# Fitting a minibinder to LptA

How does a small helical protein cover a greasy surface while also satisfying the polar groups around it? That is the problem posed by this site on LptA, a lipopolysaccharide export system protein from Corallincola. Its strands and loops present aliphatic and aromatic side chains alongside glutamines, a glutamate and exposed backbone.

The target sequence: MNLKNRFTFSLVGLLLTTSASLSAVESDFNKEVRVDAKRQSIDIQKGIISFFDDVTVNQGTLQIFADTLQVEQSAGAGKEVLIAVGKPAKFSQVLESGQKMHAEAAEIRYRLADNTIQLTGAAVLTQQDSVVKGETIHYDIAKQKMVAESGTDKDDRVTTIFLPEQLQQQLGESKE

The starting binder, 74 residues long: DRVKELMRDFLKRLREGNYKLSEEEIEEIEYGFNRIIEAPSISWLDLIMINGILNVFSGKFGDLEKDFRERLSQ

The two are predicted to dock like this:
């Protein structure tokens, strides 16, 4: 009996009818979304569904791992937010370019409408064997553009690490 | 659009039917569904919310929930 699978298929079908606004990640967006957790709760009035204890989200290549996950449905604006919290929370995806992206932080906020991620708390973003570390990282997945900020302490810094192969490639490209 | 029409039909049948739901439960379902219906578009996060609402009240809809899920899956 595949009733659970048929329910999952309806989510894929519904995503196809609403996908016009998120073309940059449509291959993953058109796939079944699976959320696994030990407990869930819902506050219908606030438009919040929460998942607890060893939470995973899978949609195609999109993966999220967290201690808690919250989906917030914003009133009247279609500005839904997924909030993952963990020690660390993790987000990964294979972008349309074929590049692997991995993000870690105490909190990851994913805004589906904008296809953007905000990482807060010991944030780490890894892409193409480069690593960026800061207190806060804002990343636009579709444009592959990032802004990172340190914490407020005097000695806090944003750190960028390039792997040797990546640095050689960048130097070759800049020579024209 | 199709999802919103199915949701509106679900709410209409919910009110017209005689299900094992209190008035407060029905109002809560209506509130959750109408927030999604009134949004400019539906995302996969909204689908997670729809599924969550149905699951909280699972078993209280008679055949209405099954019919709704089948229509969504087309």
């Amino acid at each position: 009996m595949n009733l659970k699978n048929r329910f999952t298929f309806s989510l894929v079908g519904l995503l196809l009818t609403t996908s016009a606004s998120l073309s940059a990640v449509e291959s993953d967006f058109n796939k079944e979304v699976r959320v696994d957790a030990k407990r869930q709760s819902i506050d219908i009035q606030k438009g919040i569904i929460s998942f607890f204890d060893d939470v995973t989200v899978n949609q195609g290549t999109l993966q999220i791992f967290a201690d808690t996950l919250q989906v917030e449905q914003s009133a009247g604006a279609g500005k839904e937010v997924l909030i993952a919290v963990g020690k660390p929370a993790k987000f990964s995806q294979v972008l349309e370019s074929g590049q692997k992206m991995h993000a870690e932080a105490a909190e990851i906020r994913y805004r589906l409408a904008d296809n953007t991620i905000q990482l807060t708390g010991a944030a780490v973003l890894t892409q193409q064997d480069s690593v960026v570390k800061g207190e806060t990282i804002h990343y636009d997945i579709a444009k592959q553009k990032m802004v990172a900020e340190s914490g407020t302490d005097k000695d806090d810094r944003v750190t960028t690490i390039f792997l040797p192969e990546q640095l050689q490639q960048q130097l070759g490209e800049s020579k024209e | 659009d199709r999802v919103k029409e199915l949701m509106r039909d679900f709410l209409k049948r919910l009110r017209e039917g005689n299900y094992k739901l209190s008035e407060e439960e029905i109002e809560e379902i209506e509130y959750g569904f109408n927030r999604i219906i009134e949004a400019p578009s539906i995302s996969w996060l909204d689908l997670i919310m729809i599924n969550g609402i149905l699951n909280v009240f699972s078993g209280k809809f008679g055949d209405l929930e099954k019919d709704f899920r089948e229509r969504l899956s087309q």

At the start, the binder's third helix lays Trp44, Leu45, Ile48 and Met49 against the target's hydrophobic residues, while its second helix meets the target loop at Ile44, Gln45 and Lys46. All structures, and all verdicts on whether binding rises, falls or holds, are computed rather than measured. Each mutant is built on and compared with the baseline, the best design so far.

Mutant 1. Is the Asp46→Lys version a better binder than the baseline? Result: no, they are predicted to be on par. The binder's Asp46, in helix 3, hydrogen-bonds to target Gln73 but sits near the like charge of target Glu80. Lysine gives up that bond and makes a salt bridge with the glutamate, a trade that may roughly cancel. Aspartate stays.

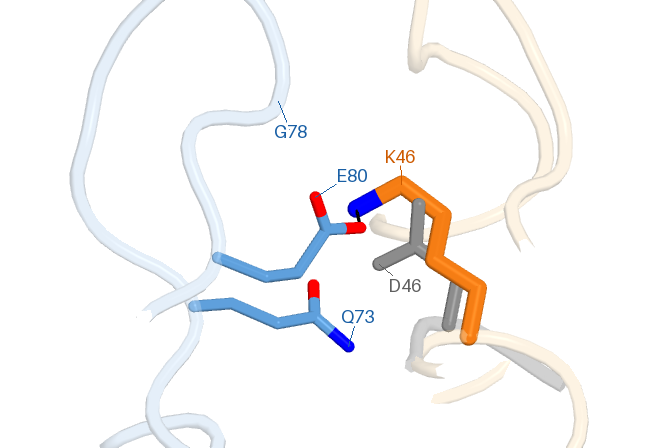
Asp46→Lys beside target Gln73 and Glu80, with the old side chain gray, the new one orange and target residues blue. Each close-up shows one of several predicted models, with close polar atoms joined by dashes; some don't hold up in repeat predictions, and the text doesn't count them.

Mutant 2. What is the net effect of Asp46→Tyr + Val56→Met? Result: essentially none on predicted binding. Tyrosine hydrogen-bonds to target Glu80 and the backbone of target Gly78. Farther along helix 3, methionine rests on target Ile42 and Ile44, where valine only grazed the former. These extra contacts bring no clear benefit, and neither mutation is kept.

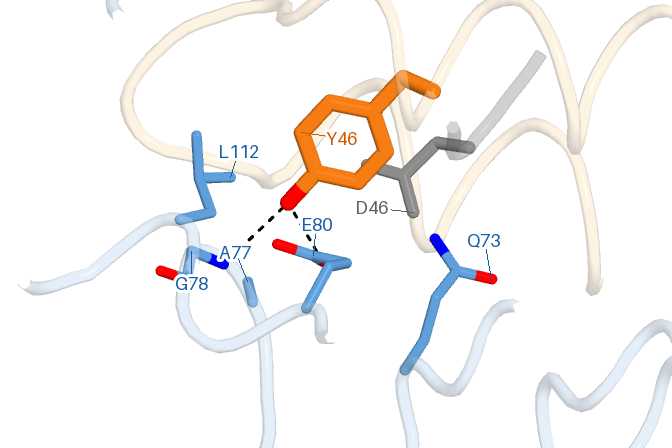
Asp46→Tyr near target Gln73, Gly78 and Glu80.

Mutant 3. Val56→Lys: good idea or bad idea? Result: good idea, predicted affinity rises sharply. Lysine lies against target Ile42, presumably using its hydrocarbon stem while its charge stays in water. Elsewhere, binder Trp44 and Leu45 exchange target Leu112 for Tyr110. Methionine also reached that isoleucine, so the contacts do not fully explain so large a gain. This becomes the baseline.

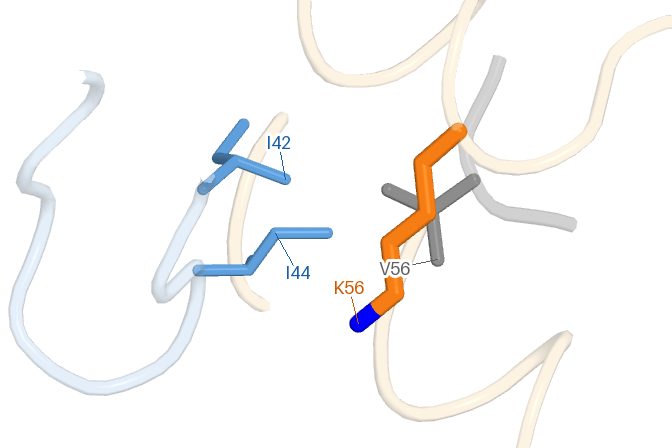
Val56→Lys beside target Ile42 and Ile44.

Mutant 4. Could Met49→Val cost the binder some of its grip? Result: yes, the modelled grip loosens greatly. From the middle of helix 3, the long, flexible methionine reaches target Ile42, Gly47, Ile48, Ile49 and Gln73. The shorter valine retains only the glutamine, and the binder shifts on the target. In this baseline, nothing appears to compensate for the lost packing, and methionine stays.

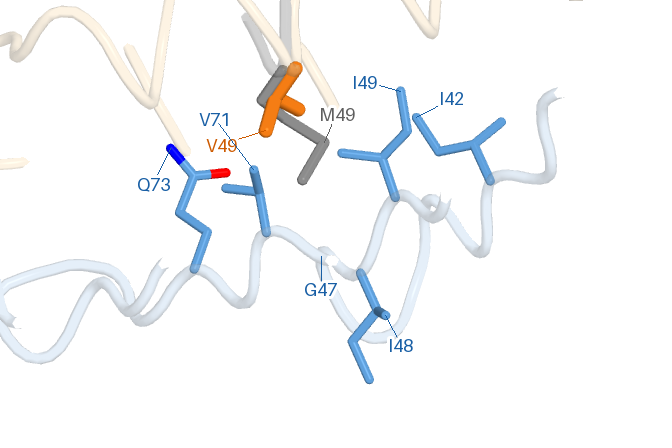
Met49→Val among target Ile42, Gly47, Ile49 and Gln73.

Mutant 5. Put plainly, does Ile48→Leu help or harm? Result: it harms predicted binding. The binder's Ile48 nestles among target Val33, Val35, Phe51 and Val71, whereas leucine only brushes the patch. The two are equally large and similarly greasy, so the position of the branch probably decides the fit. Isoleucine stays.

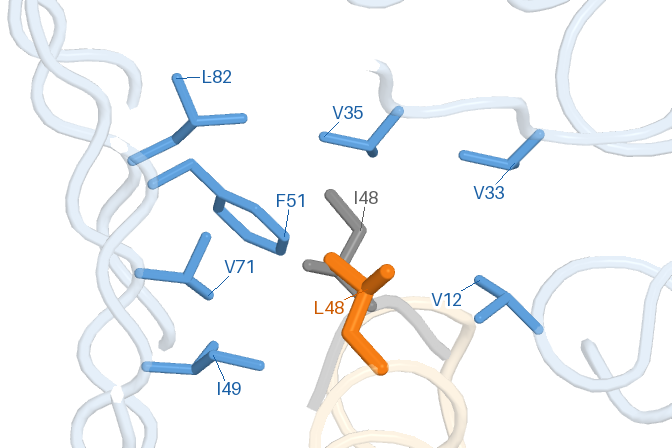
Ile48→Leu among target Val33, Val35, Phe51 and Val71.

Mutant 6. Does Trp44→Ile make a better binder than the baseline? Result: no, it is predicted to be a far poorer one. At the start of helix 3, tryptophan spans target Phe29, Leu62, Leu82 and Tyr110. Isoleucine meets target Val33, Gln59 and Leu62, and the binder moves. A compact aliphatic group apparently cannot replace the broad indole ring, so the mutation is dropped.

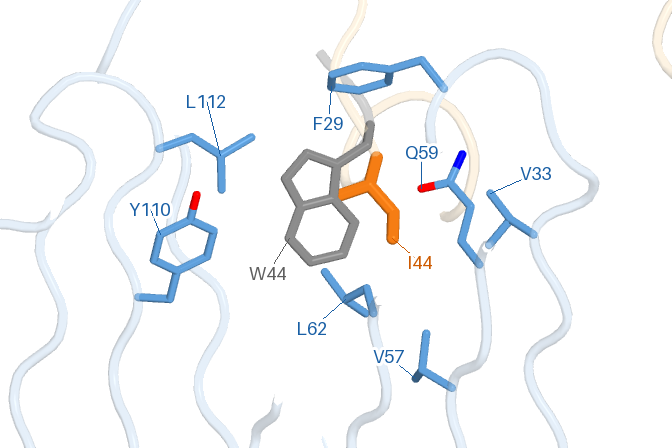
Trp44→Ile near target Phe29, Val33, Leu62 and Tyr110.

Mutant 7. What is the net effect of Gly52→Met + Leu72→Lys? Result: a large loss in computed binding. The backbone of binder Gly52 hydrogen-bonds to target Gln40, while binder Leu72, in helix 4, has no steady target contact. The mutant cannot be placed reliably. Methionine may crowd a close approach, or lysine may unsettle the binder's fold. Both are discarded.

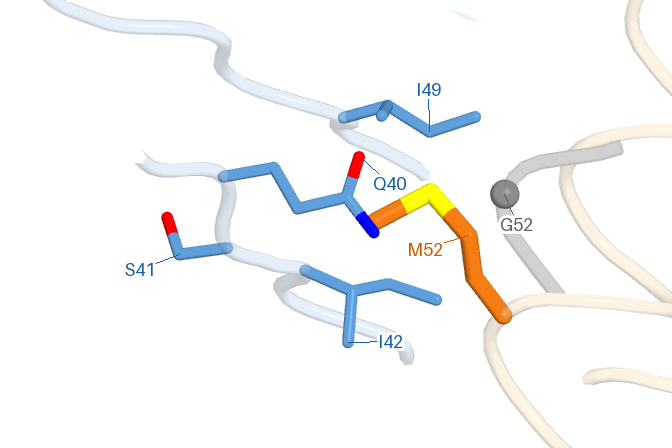
Gly52→Met near target Gln40, Ile42 and Ile49.

Mutant 8. Is Asp46→Ser + Met49→Val a good idea or a bad one? Result: a good one, predicted affinity rises. Valine again contacts only target Gln73, but binder Ser46 and Ser43 now both hydrogen-bond to target Glu80, and binder Asn55 bonds to target Gln40. Valine alone fared badly on this same baseline, so serine makes the difference in its company, perhaps by replacing repulsion with a compact hydrogen-bond donor. Serine alone is untested. Both mutations enter the baseline.

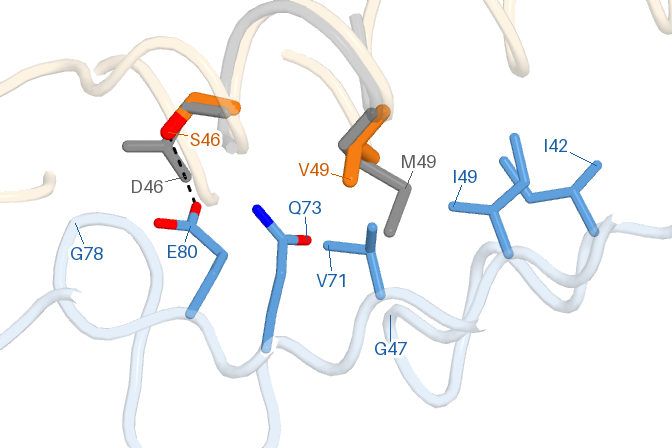
Asp46→Ser + Met49→Val with target Ile42, Ile49, Gln73 and Glu80.

Mutant 9. Could Phe57→Tyr cost the binder some grip? Result: no, the modelled grip stays about as before. The helix 3 phenylalanine leans on target Ile44, which the more polar tyrosine only skims. The position seems to tolerate an added hydroxyl, but the baseline keeps phenylalanine.

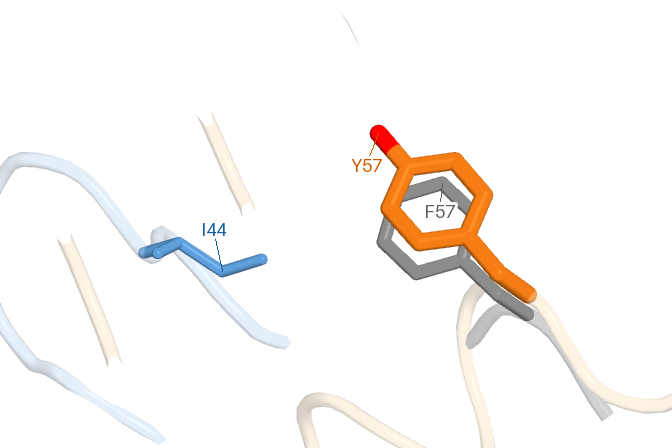
Phe57→Tyr beside target Ile44.

Mutant 10. Does Arg35→Glu help or harm? Result: it severely harms predicted binding. From helix 2, arginine hydrogen-bonds to the backbone of target Ile44 and Gln45 and lies against target Gln73. Glutamate is shorter and cannot donate hydrogen bonds to backbone carbonyls, which may be why no convincing bound arrangement emerges. Arginine stays.

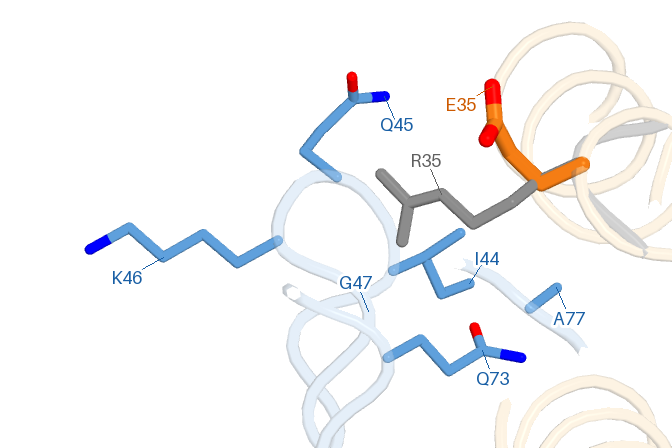
Arg35→Glu laid onto the baseline's pose, with target Ile44, Gln45 and Gln73.

Mutant 11. Is the Tyr31→Asp + Leu45→Glu version the better binder? Result: no, it is expected to be much poorer. Tyrosine, in helix 2, covers target Ile44 and Gln45, while leucine sits among target Val71, Glu80, Leu82 and Tyr110. With both turned into acids, the binder's placement becomes uncertain. Burying a carboxylate beside the target's glutamate is plausibly costly, but so is losing the ring. Neither is kept.

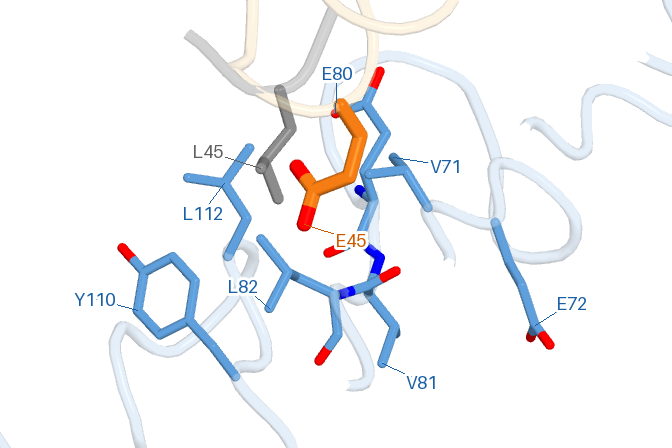
Leu45→Glu laid onto the baseline's pose, with target Val71, Glu80, Leu82 and Tyr110.

Mutant 12. What net effect does Ile48→Tyr have? Result: a large predicted loss in binding. Isoleucine's fit against the target's valines and Phe51 gives way to a complex with no dependable geometry. Tyrosine is probably too bulky and polar for a spot where even leucine fits poorly. The baseline stands.

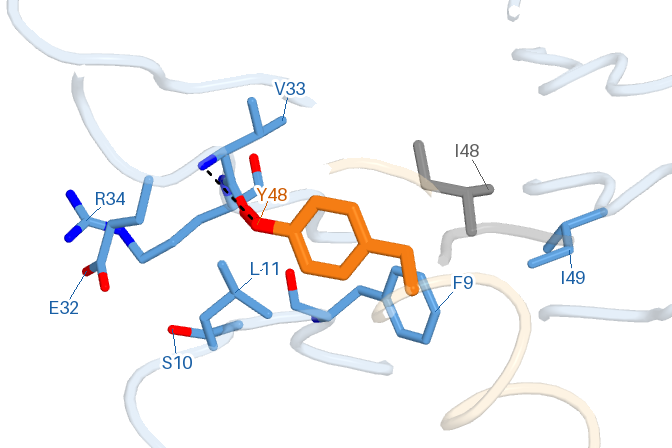
Ile48→Tyr with target Phe9, Leu11, Val33 and Ile49.

Mutant 13. Leu45→Phe + Ser73→Ala: good idea or bad? Result: bad, computed binding drops steeply. Phenylalanine keeps leucine's partners and adds target Leu112, but binder Trp44 loses target Tyr110, and binder Gly52 loses its bond to target Gln40. The alanine, in helix 4, merely grazes target Leu14. The larger ring may displace its neighbors, though the two mutations are not tested apart. Both are dropped.

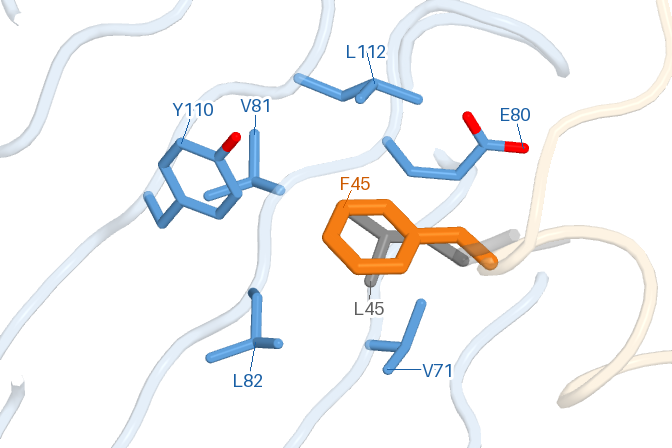
Leu45→Phe among target Val71, Leu82, Tyr110 and Leu112.

Mutant 14. Could Ile53→Leu cost the binder some grip? Result: yes, the predicted grip weakens dramatically. This helix 3 isoleucine presses against target Ile44, and with leucine the binder finds no well-defined position. Side-chain shape may matter again, although that contact alone does not explain the size of the effect. Isoleucine stays.

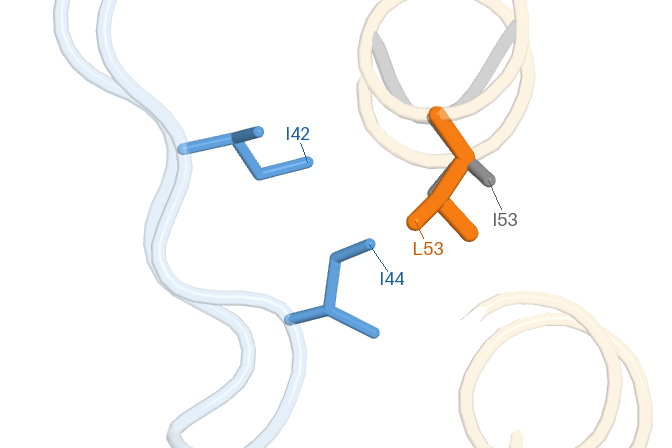
Ile53→Leu laid onto the baseline's pose, beside target Ile42 and Ile44.

Mutant 15. In plain terms, does Arg35→Val + Ala39→Thr help or harm? Result: it greatly harms modelled binding. Valine loses arginine's bonds to the target backbone and only brushes target Gln73 and Ala77. Threonine, in the loop after helix 2, contacts target Ala77 just as alanine did. The missing arginine is the likelier cause, in line with mutant 10. Neither is kept.

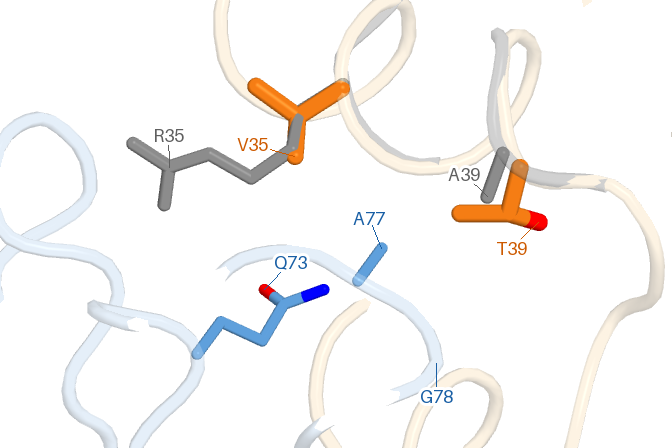
Arg35→Val + Ala39→Thr near target Gln73, Ala77 and Gly78, with the old binder laid onto the new pose.

Mutant 16. Does Ile36→Met + Leu45→Ala give a better binder than the baseline? Result: yes, it is predicted to be better. Methionine reaches from helix 2 to settle on target Gln73 and Ala77, which isoleucine scarcely met. Alanine gives up leucine's hydrophobic partners and touches only target Glu80, while binder Trp44 gains target Leu112. Longer reach at one position and more room at the other may both contribute. The pair joins the baseline.

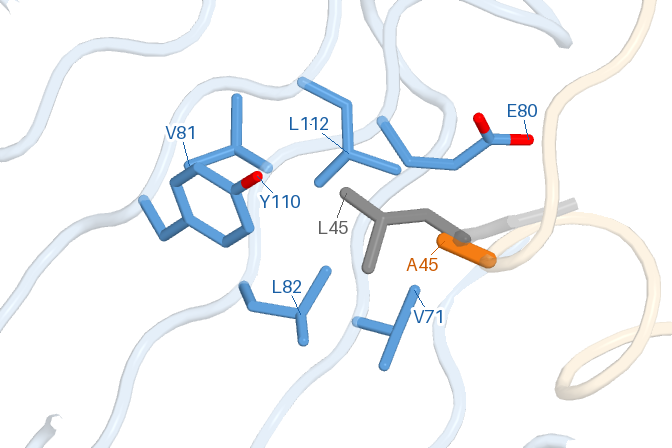
Leu45→Ala among target Val71, Glu80, Leu82 and Tyr110.

Mutant 17. What is the net effect of Ser41→Arg? Result: no appreciable change in predicted binding. From the loop before helix 3, either residue makes only glancing contact with target Ala77 and Gly78. The added length and charge probably remain in water. Serine stays.

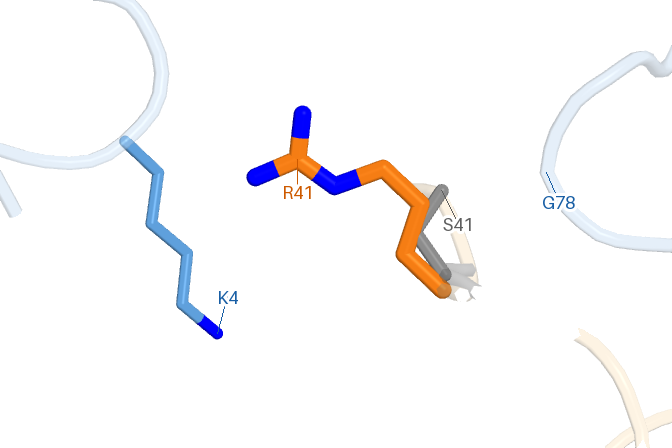
Ser41→Arg with target Lys4 and Gly78.

Mutant 18. Ser46→Lys + Phe57→Leu: good idea or bad? Result: bad, expected affinity falls sharply. The pair removes the hydroxyl that bonds to target Glu80 and the ring resting on target Ile44, leaving no trustworthy placement. Lysine was tolerated in mutant 1, but there it replaced aspartate in a different background. Either mutation could be responsible, and neither is kept.

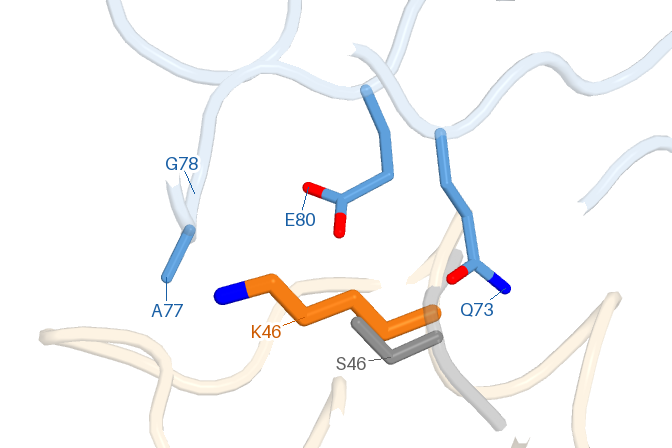
Ser46→Lys near target Gln73, Gly78 and Glu80.

The best design overall is mutant 16, which is predicted to bind far better than the start. It carries Ile36→Met + Leu45→Ala + Asp46→Ser + Met49→Val + Val56→Lys.

Its sequence: DRVKELMRDFLKRLREGNYKLSEEEIEEIEYGFNRMIEAPSISWASLIVINGILNKFSGKFGDLEKDFRERLSQ

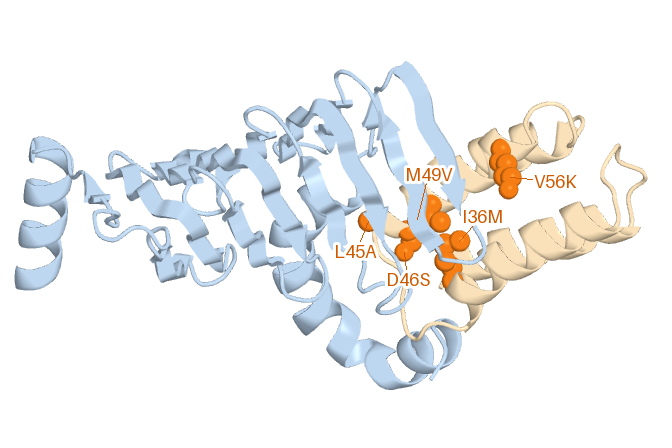
The whole final complex, with the target pale blue, the binder pale orange and side chains that differ from the start as orange spheres.

What does this target want from a binder? The predictions favor a helix with precisely shaped hydrophobic side chains: a broad Trp44 over the patch around target Phe29 and Tyr110, Ile48 against the target's valines and Phe51, and Ile53 against target Ile44. Even leucine is a poor substitute for either binder isoleucine. Binder position 56 does best with lysine alongside target Ile42, and position 57 accepts phenylalanine or tyrosine.

Around that core, the predictions favor hydrogen-bond donors: binder Arg35 for the target's loop backbone, and a small Ser46 for target Glu80. Some preferences are known only as pairs. Binder Val49 is favored with Ser46 but not with Asp46, and the longer Met36 is favored together with the small Ala45.

The predictions argue against replacing binder Arg35, shrinking Trp44 or putting a bulky polar ring at position 48. Less certainly, because the evidence comes from paired mutations, they also discourage acids at binder positions 31 and 45 and added bulk at positions 45 and 52.